Shaping a nanobody against a Streptomyces zinc-finger protein

Target, a zinc-finger domain-containing protein from Streptomyces (possibly just one domain of it): MPCTRYRTAITAHIEGDPLPQGVTEEELVTHLTACPDCTRWSKRLRALREATDDLLRRRRSGAPAKPV

Starting binder, a nanobody of 121 residues: QVQLVESGGRLVQTGGSLRLSCAASGDTSGLLSDGWFRQAPGKEREFVAAITVSGGGTYYADSVAGRFTISRDNAKNTVALQMNSLKPEDTAIYYCAALSRSKHGDFLRYWGQGTQVTVSS

Structure prediction before any mutation:
């Protein structure tokens, strides 16, 4: 059961996109349960996305301000 | 936060049967699936079986397929592993694991403390 297929599905899930053809939500959950490495990967990927989104929000605001 | 408590591990003879149980407590509203892993002396922890909360999907490692059966009681949030035709190579600490989804969409994994299964020849 190749992790690469499910890591694509994890990326889609985090982005709010449809799962890849041939991957059901139940299959994704089963793989994440069976594979701690992919569970860890999903956590790292979400953390990266959140950091990126925060940076983009700061750039779009244009504010050099000191947030409180 | 989910707490997992395994029970049922003991000494059994080759060819025997044993049923393990795992009870989940705490905030189980996000619970997606449960699984069993095992770790034998000198070996890495390996996957044994998984079951989903929503659809009853099951999945087994090749080494136990046809001998072990995972099941779930959704009302009690308990999961069981029925182990038949036990072999000495099934000797290990068996760990219950759970996968849940946080309020923020993260996948979270929880582990129990383990229960020892010993299969004598």
């Amino acid at each position: 059961m190749p992790c690469t297929r499910y890591r694509t599905a994890i990326t889609a899930h985090i982005e709010g996109d449809p799962l890849p053809q041939g991957v059901t939500e139940e299959e994704l959950v089963t793989h994440l349960t069976a594979c701690p490495d992919c569970t860890r990967w999903s956590k790292r990927l979400r953390a990266l996305r959140e950091a990126t989104d925060d940076l983009l929000r700061r750039r779009r605001s244009g504010a050099p301000a000191k947030p409180v | 936060q989910v707490q997992l408590v395994e029970s049922g591990g003991r000494l059994v003879q080759t060819g025997g049967s044993l049923r393990l149980s795992c009870a989940a407590s705490g905030d189980t509203s996000g619970l997606l699936s449960d699984g069993w892993f095992r770790q034998a002396p000198g070996k890495e922890r390996e996957f044994v079986a998984a079951i989903t909360v929503s659809g009853g999907g099951t999945y087994y490692a090749d080494s136990v397929a046809g001998r072990f059966t995972i099941s779930r009681d959704n009302a009690k949030n308990t999961v069981a592993l029925q182990m038949n035709s036990l072999k000495p190579e099934d000797t290990a600490i068996y760990y219950c694991a759970a996968l849940s989804r946080s309020k923020h969409g993260d996948f979270l994994r929880y582990w129990g403390q383990g229960t020892q299964v010993t299969v004598s020849s």

The site was a helical surface of the target, taking in His13, the stretch from Glu25 to Pro36, and Thr39 to Glu50 beyond it. Residues are numbered sequentially along each chain, not by an antibody scheme. Both chains have a Leu32, so keep track of whose is meant.

At the start, the nanobody's CDR1 met the target's Val29 and Thr33, and CDR2 met Glu26, Thr30 and Thr33. CDR3 spanned the site from the target's His13 to Arg46, while the framework residues Phe37, Phe47 and Trp111 covered the target's Ala34 and Pro36. All structures and effects on binding here were predicted by a computer model, and none was measured. Each round applied one or more swaps to the best design so far, the current lead, and was judged against it.

Round 1. The swap Y59R replaced a CDR2 tyrosine that rested against the target's Thr30. The model expected binding to rise, and the variant became the current lead. Arg59 lay against the same threonine, so the contacts did not explain the gain. One possibility is that a positive charge suited the neighborhood of the target's Glu26 and Glu27, although no salt bridge appeared.

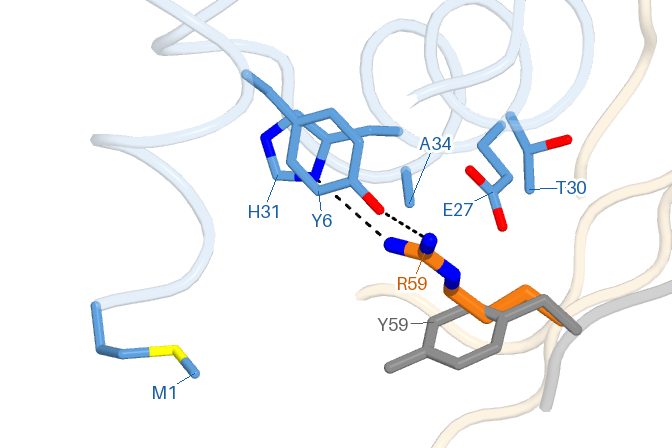
Y59R near the target's Glu27, Thr30, His31 and Ala34, with the old side chain in gray, the new one in orange and target residues in blue. Dashes in these pictures mark polar contacts in a single prediction; the text goes by what most predictions agree on, which may be fewer bonds.

Round 2. L32K in CDR1 came with F107G in CDR3. The binder's Leu32 had touched the target's Val29, and Phe107 had leaned on the target's His13 and Leu32. The pair was a large predicted loss for binding and was dropped. The model could no longer place the nanobody reliably. One swap put a charge against a nonpolar surface and the other removed an aromatic ring, and either could have been responsible.

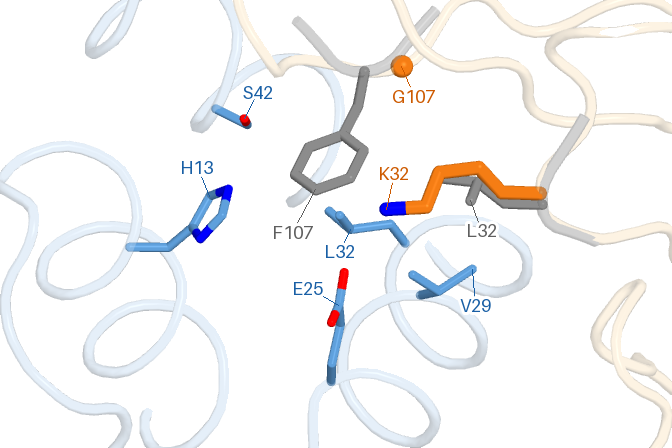
F107G and L32K, with the target's His13, Glu25, Val29, Leu32 and Ser42.

Round 3. G55Y in CDR2 was combined with L108E and R109L in CDR3. Gly55 and Leu108 had no lasting contact with the target. Arg109 hydrogen-bonded to the target's Thr39 and to the backbone of its Leu32 and Thr33, and lay against Thr33 and Pro36. Together the swaps yielded a tighter predicted binder, and all were carried forward. Tyr55 settled against the target's Glu26 and made a backbone hydrogen bond to it, while the binder's Ser54, Gly56 and Gly57 lost their bonds to that residue. Glu108 formed a salt bridge with the target's Lys43, and Leu109 kept only the Pro36 contact. The new packing and charge pair may have outweighed the lost hydrogen bonds, but no single swap could be credited.

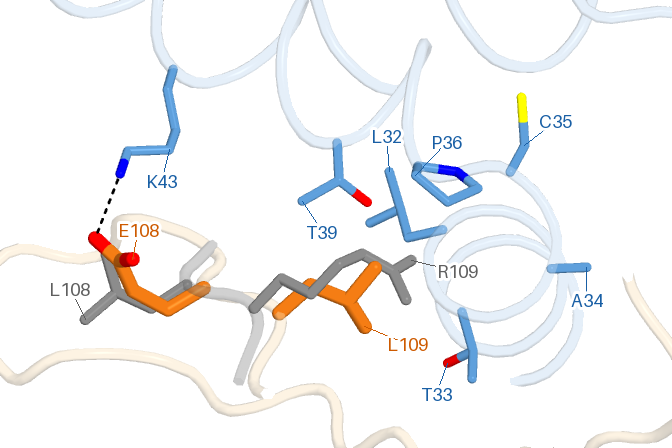
R109L and L108E, with the target's Leu32, Thr33, Pro36, Thr39 and Lys43.

Round 4. L32R and L99M changed two binder leucines that both touched the target's Val29, with Leu99 of CDR3 also reaching the target's Leu32. The combination was computed to be strongly unfavorable for binding and was set aside. No trustworthy pose emerged. As in round 2, a charge at binder position 32 may have been a poor match for valine, though the longer, more flexible methionine could also have disturbed the fit.

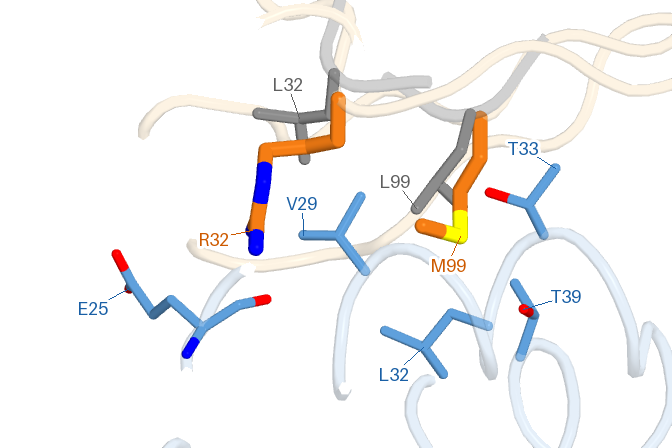
L99M and L32R laid onto the earlier design's pose, near the target's Glu25, Val29, Leu32 and Thr33.

Round 5. R101E and H104R both altered charge in CDR3. Arg101 was hydrogen-bonded to the target's His13, and His104 only grazed the target's Arg46. For this pair the model expected binding to rise, and it became the current lead. Glu101 kept a hydrogen bond to His13, which can act as either donor or acceptor. Arg104 made a backbone hydrogen bond to Arg46 and a salt bridge with the target's Glu50. These added contacts offered a plausible reason, though the swaps were not tested apart.

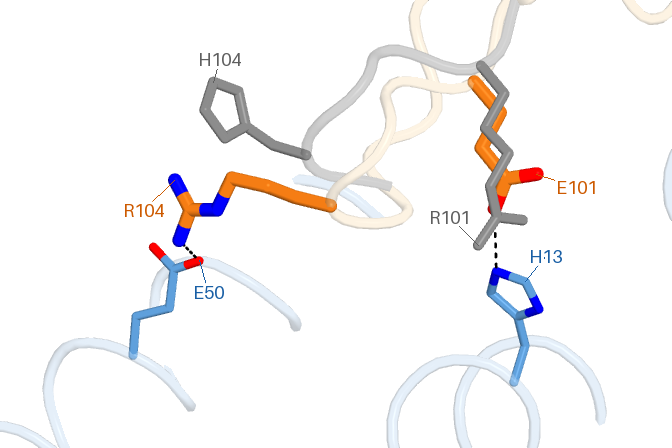
H104R and R101E, with the target's His13 and Glu50.

Round 6. L32I and L109I exchanged leucines for their isomer, where the binder touched the target's Val29 and Pro36 respectively. This was a predicted loss for binding, and the leucines stayed. Ile32 still met Val29, but Ile109 shifted from Pro36 to the target's Thr33. The binder's Gly57 regained its bond to Glu26, while Leu99 came off Val29 and Glu108 no longer lay against Lys43. Isoleucine branches closer to the backbone, which suggests that shape mattered as well as hydrophobicity.

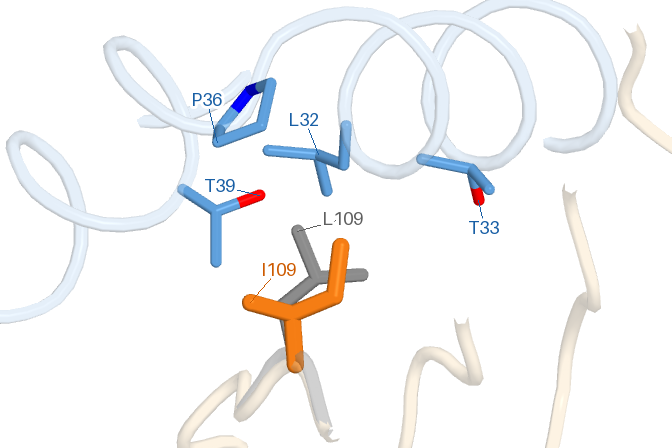
L109I, with the target's Leu32, Thr33, Pro36 and Thr39.

Round 7. G57Y enlarged a CDR2 glycine that just brushed the target's Glu26, and F107D replaced the ring lying on the target's His13 and Leu32. These swaps yielded a far looser predicted binder, which was discarded. Tyr57 spread over the target's Glu26, Glu27 and Thr30, Asp107 hydrogen-bonded to His13, and Leu109 reached Thr39. However, the binder's Leu32 and Leu99 both left Val29, and Glu101 lost its bond to His13. New contacts at the edge apparently could not repay the loss of nonpolar packing in the middle.

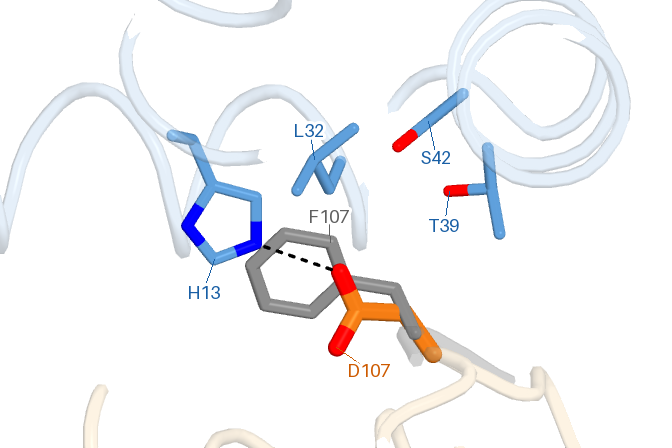
F107D, with the target's His13, Leu32, Thr39 and Ser42.

Round 8. A50I enlarged a CDR2 alanine that sat against the target's Thr33, and L99I reshaped the leucine on the target's Val29 and Leu32. The pair was predicted to be highly unfavorable for binding and was not kept. The model found no dependable arrangement of the complex. Crowding at position 50, altered branching at 99, or both might have prevented a close fit.

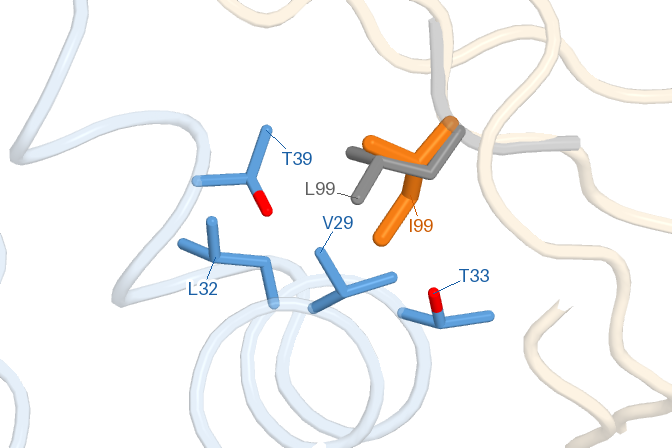
L99I laid onto the earlier design's pose, near the target's Val29, Leu32, Thr33 and Thr39.

Round 9. S33W alone replaced the CDR1 serine that nestled against the target's Thr33 and hydrogen-bonded to it. The model expected binding to fall sharply, so serine remained. The variant could not be docked with any certainty. Here the effect belonged to one position: tryptophan removed the hydroxyl and probably needed far more room than this spot offered.

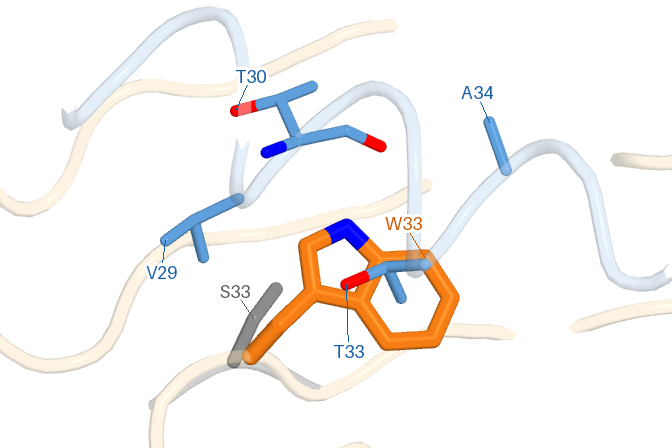
S33W laid onto the earlier design's pose, near the target's Val29, Thr30, Thr33 and Ala34.

Round 10. S33D changed that serine again, alongside G35S and G57F at glycines that lightly touched the target's Thr33 and Glu26 respectively. The set was a large predicted loss for binding and was rejected. Asp33 still hydrogen-bonded to Thr33 and now met Val29, while Ser35 and Phe57 made only glancing contact. The binder's Phe37 moved off Pro36 and onto Thr33, Phe47 lost Ala34, and Ala50 lost Thr33. Adding bulk or charge at these small residues seems to have unseated the framework.

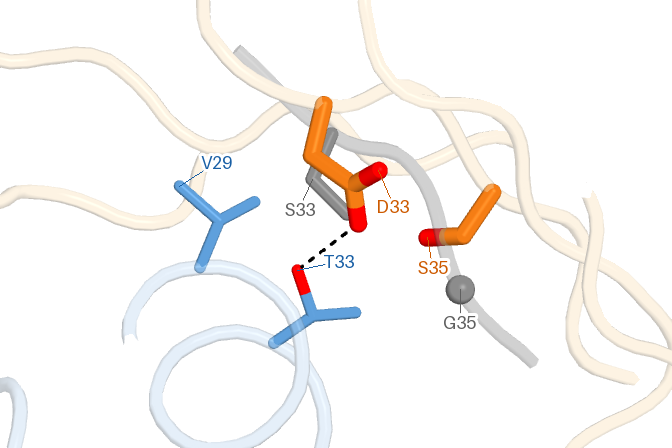
S33D and G35S, with the target's Val29 and Thr33.

Round 11. A50P, S54Y and E108D came together. Ala50 touched the target's Thr33, Ser54 skimmed Glu26, and Glu108 both lay along Lys43 and formed a salt bridge with it. The swaps yielded a looser predicted binder, and the current lead stood. Pro50 met the target's Thr30, which Arg59 lost, and Tyr54 found no stable partner. The shorter Asp108 kept the salt bridge but not the packing. Gly57 regained its bond to Glu26 and Asp106 settled against Arg46, but these gains apparently did not make up the difference.

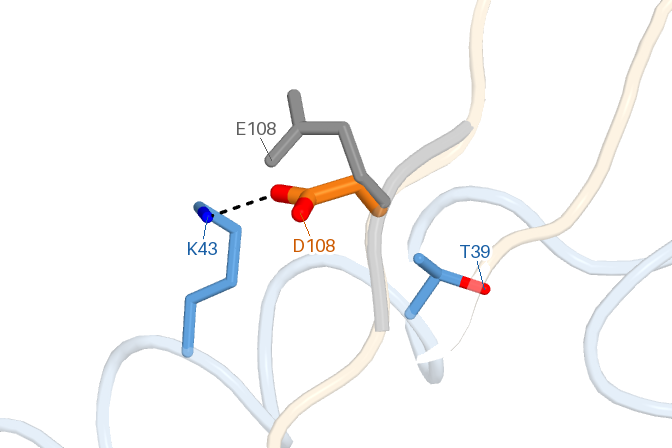
E108D, with the target's Thr39 and Lys43.

Round 12. T52E, G57E and L99E each introduced a glutamate. In CDR2, Thr52 touched and hydrogen-bonded to the target's Glu26, with Gly57 at its fringe, while Leu99 covered the target's Val29 and Leu32. The trio was computed to be very unfavorable for binding and was abandoned. No reliable pose was found. Likely causes were repulsion from Glu26 and the cost of burying a charge against nonpolar side chains.

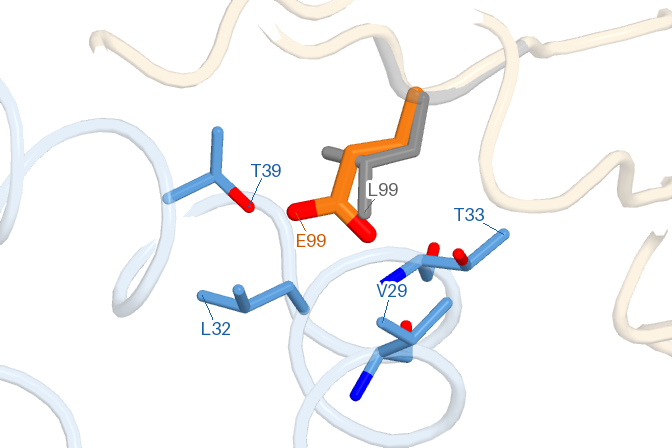
L99E laid onto the earlier design's pose, near the target's Val29, Leu32, Thr33 and Thr39.

Round 13. Y55Q replaced the ring resting on the target's Glu26, and L99V shortened the leucine on the target's Val29 and Leu32. The model expected binding to fall, and neither swap was retained. Gln55 still touched Glu26. Val99 met the target's Leu32 and Thr33 but missed Val29, and the binder's Ser33 lost its packing against Thr33. Valine may have been too short to span the patch, and losing the ring at 55 may also have counted.

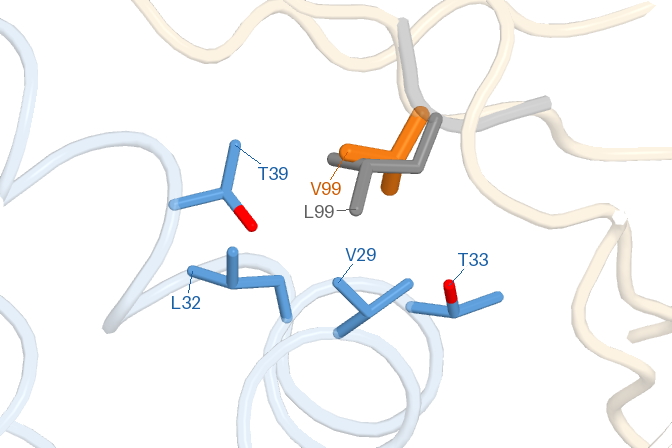
L99V, with the target's Val29, Leu32, Thr33 and Thr39.

Round 14. F107H and L109H put histidines where the binder touched the target's His13 and Leu32, and its Pro36, respectively. The pair was a predicted loss for binding and was not adopted. His107 kept only the Leu32 contact. His109 hydrogen-bonded to the target's backbone at Leu32 and Thr33, much as the original arginine had, and touched Thr33, Pro36 and Thr39. Gly57 also regained its bond to Glu26, and Leu99 reached Thr33. More contacts did not mean a better prediction, perhaps because polar rings are costlier to strip of water.

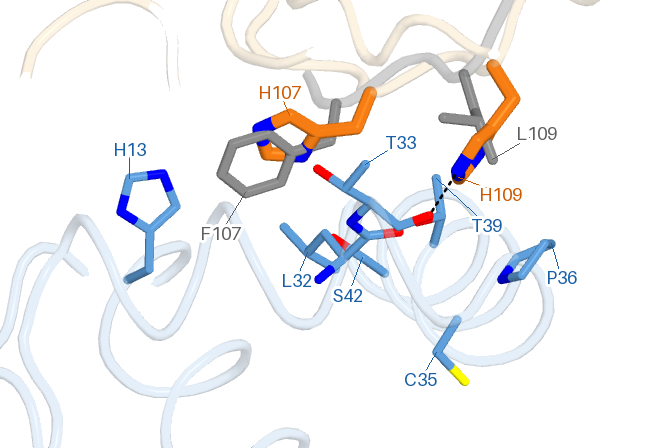
L109H and F107H, with the target's His13, Leu32, Thr33, Pro36 and Thr39.

Round 15. Y55W enlarged the ring on the target's Glu26. D106T replaced a CDR3 aspartate that formed a salt bridge with the target's Arg46 but also sat near the like-charged Glu50. These swaps yielded a tighter predicted binder, which became the current lead. Trp55 extended across the target's Glu25, Glu26 and Val29, while Thr106 only brushed Lys43 and Arg46. Gly57 recovered its bond to Glu26, and Ala50 lost contact with Thr33. Broader packing, relief of charge repulsion, or both may have helped.

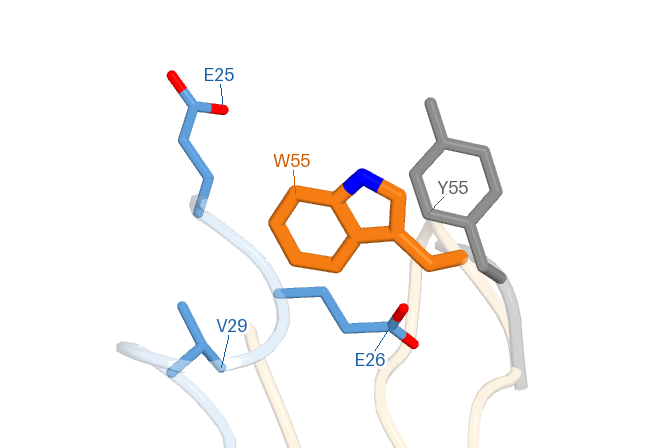
Y55W, with the target's Glu25, Glu26 and Val29.

Round 16. L99G alone removed the side chain lying on the target's Val29 and Leu32. It was predicted to be strongly unfavorable for binding, so leucine stayed. The nanobody took up a different pose, in which Gly99 merely grazed the target's Leu48. This isolated swap suggested that Leu99 helped anchor the whole arrangement, consistent with the setbacks whenever it had been replaced.

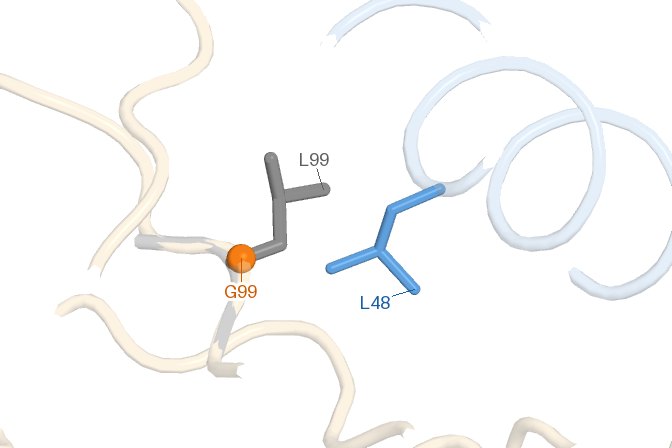
L99G and the target's Leu48, with the earlier binder laid onto the variant's pose.

The best design overall came from round 15. Relative to the start it carried G55W, Y59R, R101E, H104R, D106T, L108E and R109L. Its predicted binding was far better, and its interface was modelled with confidence.

Final binder: QVQLVESGGRLVQTGGSLRLSCAASGDTSGLLSDGWFRQAPGKEREFVAAITVSWGGTRYADSVAGRFTISRDNAKNTVALQMNSLKPEDTAIYYCAALSESKRGTFELYWGQGTQVTVSS

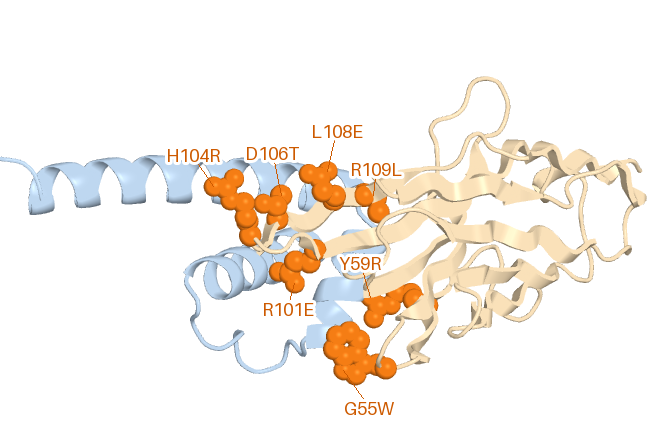
The whole final complex, with the target in pale blue, the binder in pale orange and side chains that differ from the start as orange spheres.

For this target, the predictions favored a well-fitted nonpolar center: binder leucines at 32 and 99 on the target's Val29, with Leu99 and Phe107 covering the target's Leu32. The binder's Phe37, Phe47, Leu109 and Trp111 continued that surface over Ala34 and Pro36. Against the target's Thr33, the preferred residue was the small, hydrogen-bonding Ser33.

Around the center, the favored design set a broad aromatic at 55 across the target's Glu25, Glu26 and Val29, with Thr52 and the Gly57 backbone bonding to Glu26 and Arg59 on Thr30. In CDR3, Glu101 bonded to the target's His13, Glu108 paired with Lys43, and Arg104 and Gly105 made backbone hydrogen bonds to Arg46, beside a neutral Thr106. The salt bridge from Arg104 to Glu50 was absent from the final model. Most of these choices arrived in groups, so their separate worth remained uncertain.

The clearest things to avoid, by these predictions, were great bulk at binder position 33 and loss of the side chain at 99. On evidence from combined swaps, they also disfavored charge or altered shape at 32 and 99, smaller or polar residues at 107, replacing the small residues at 50 and 57, and acidic side chains facing the target's Glu26.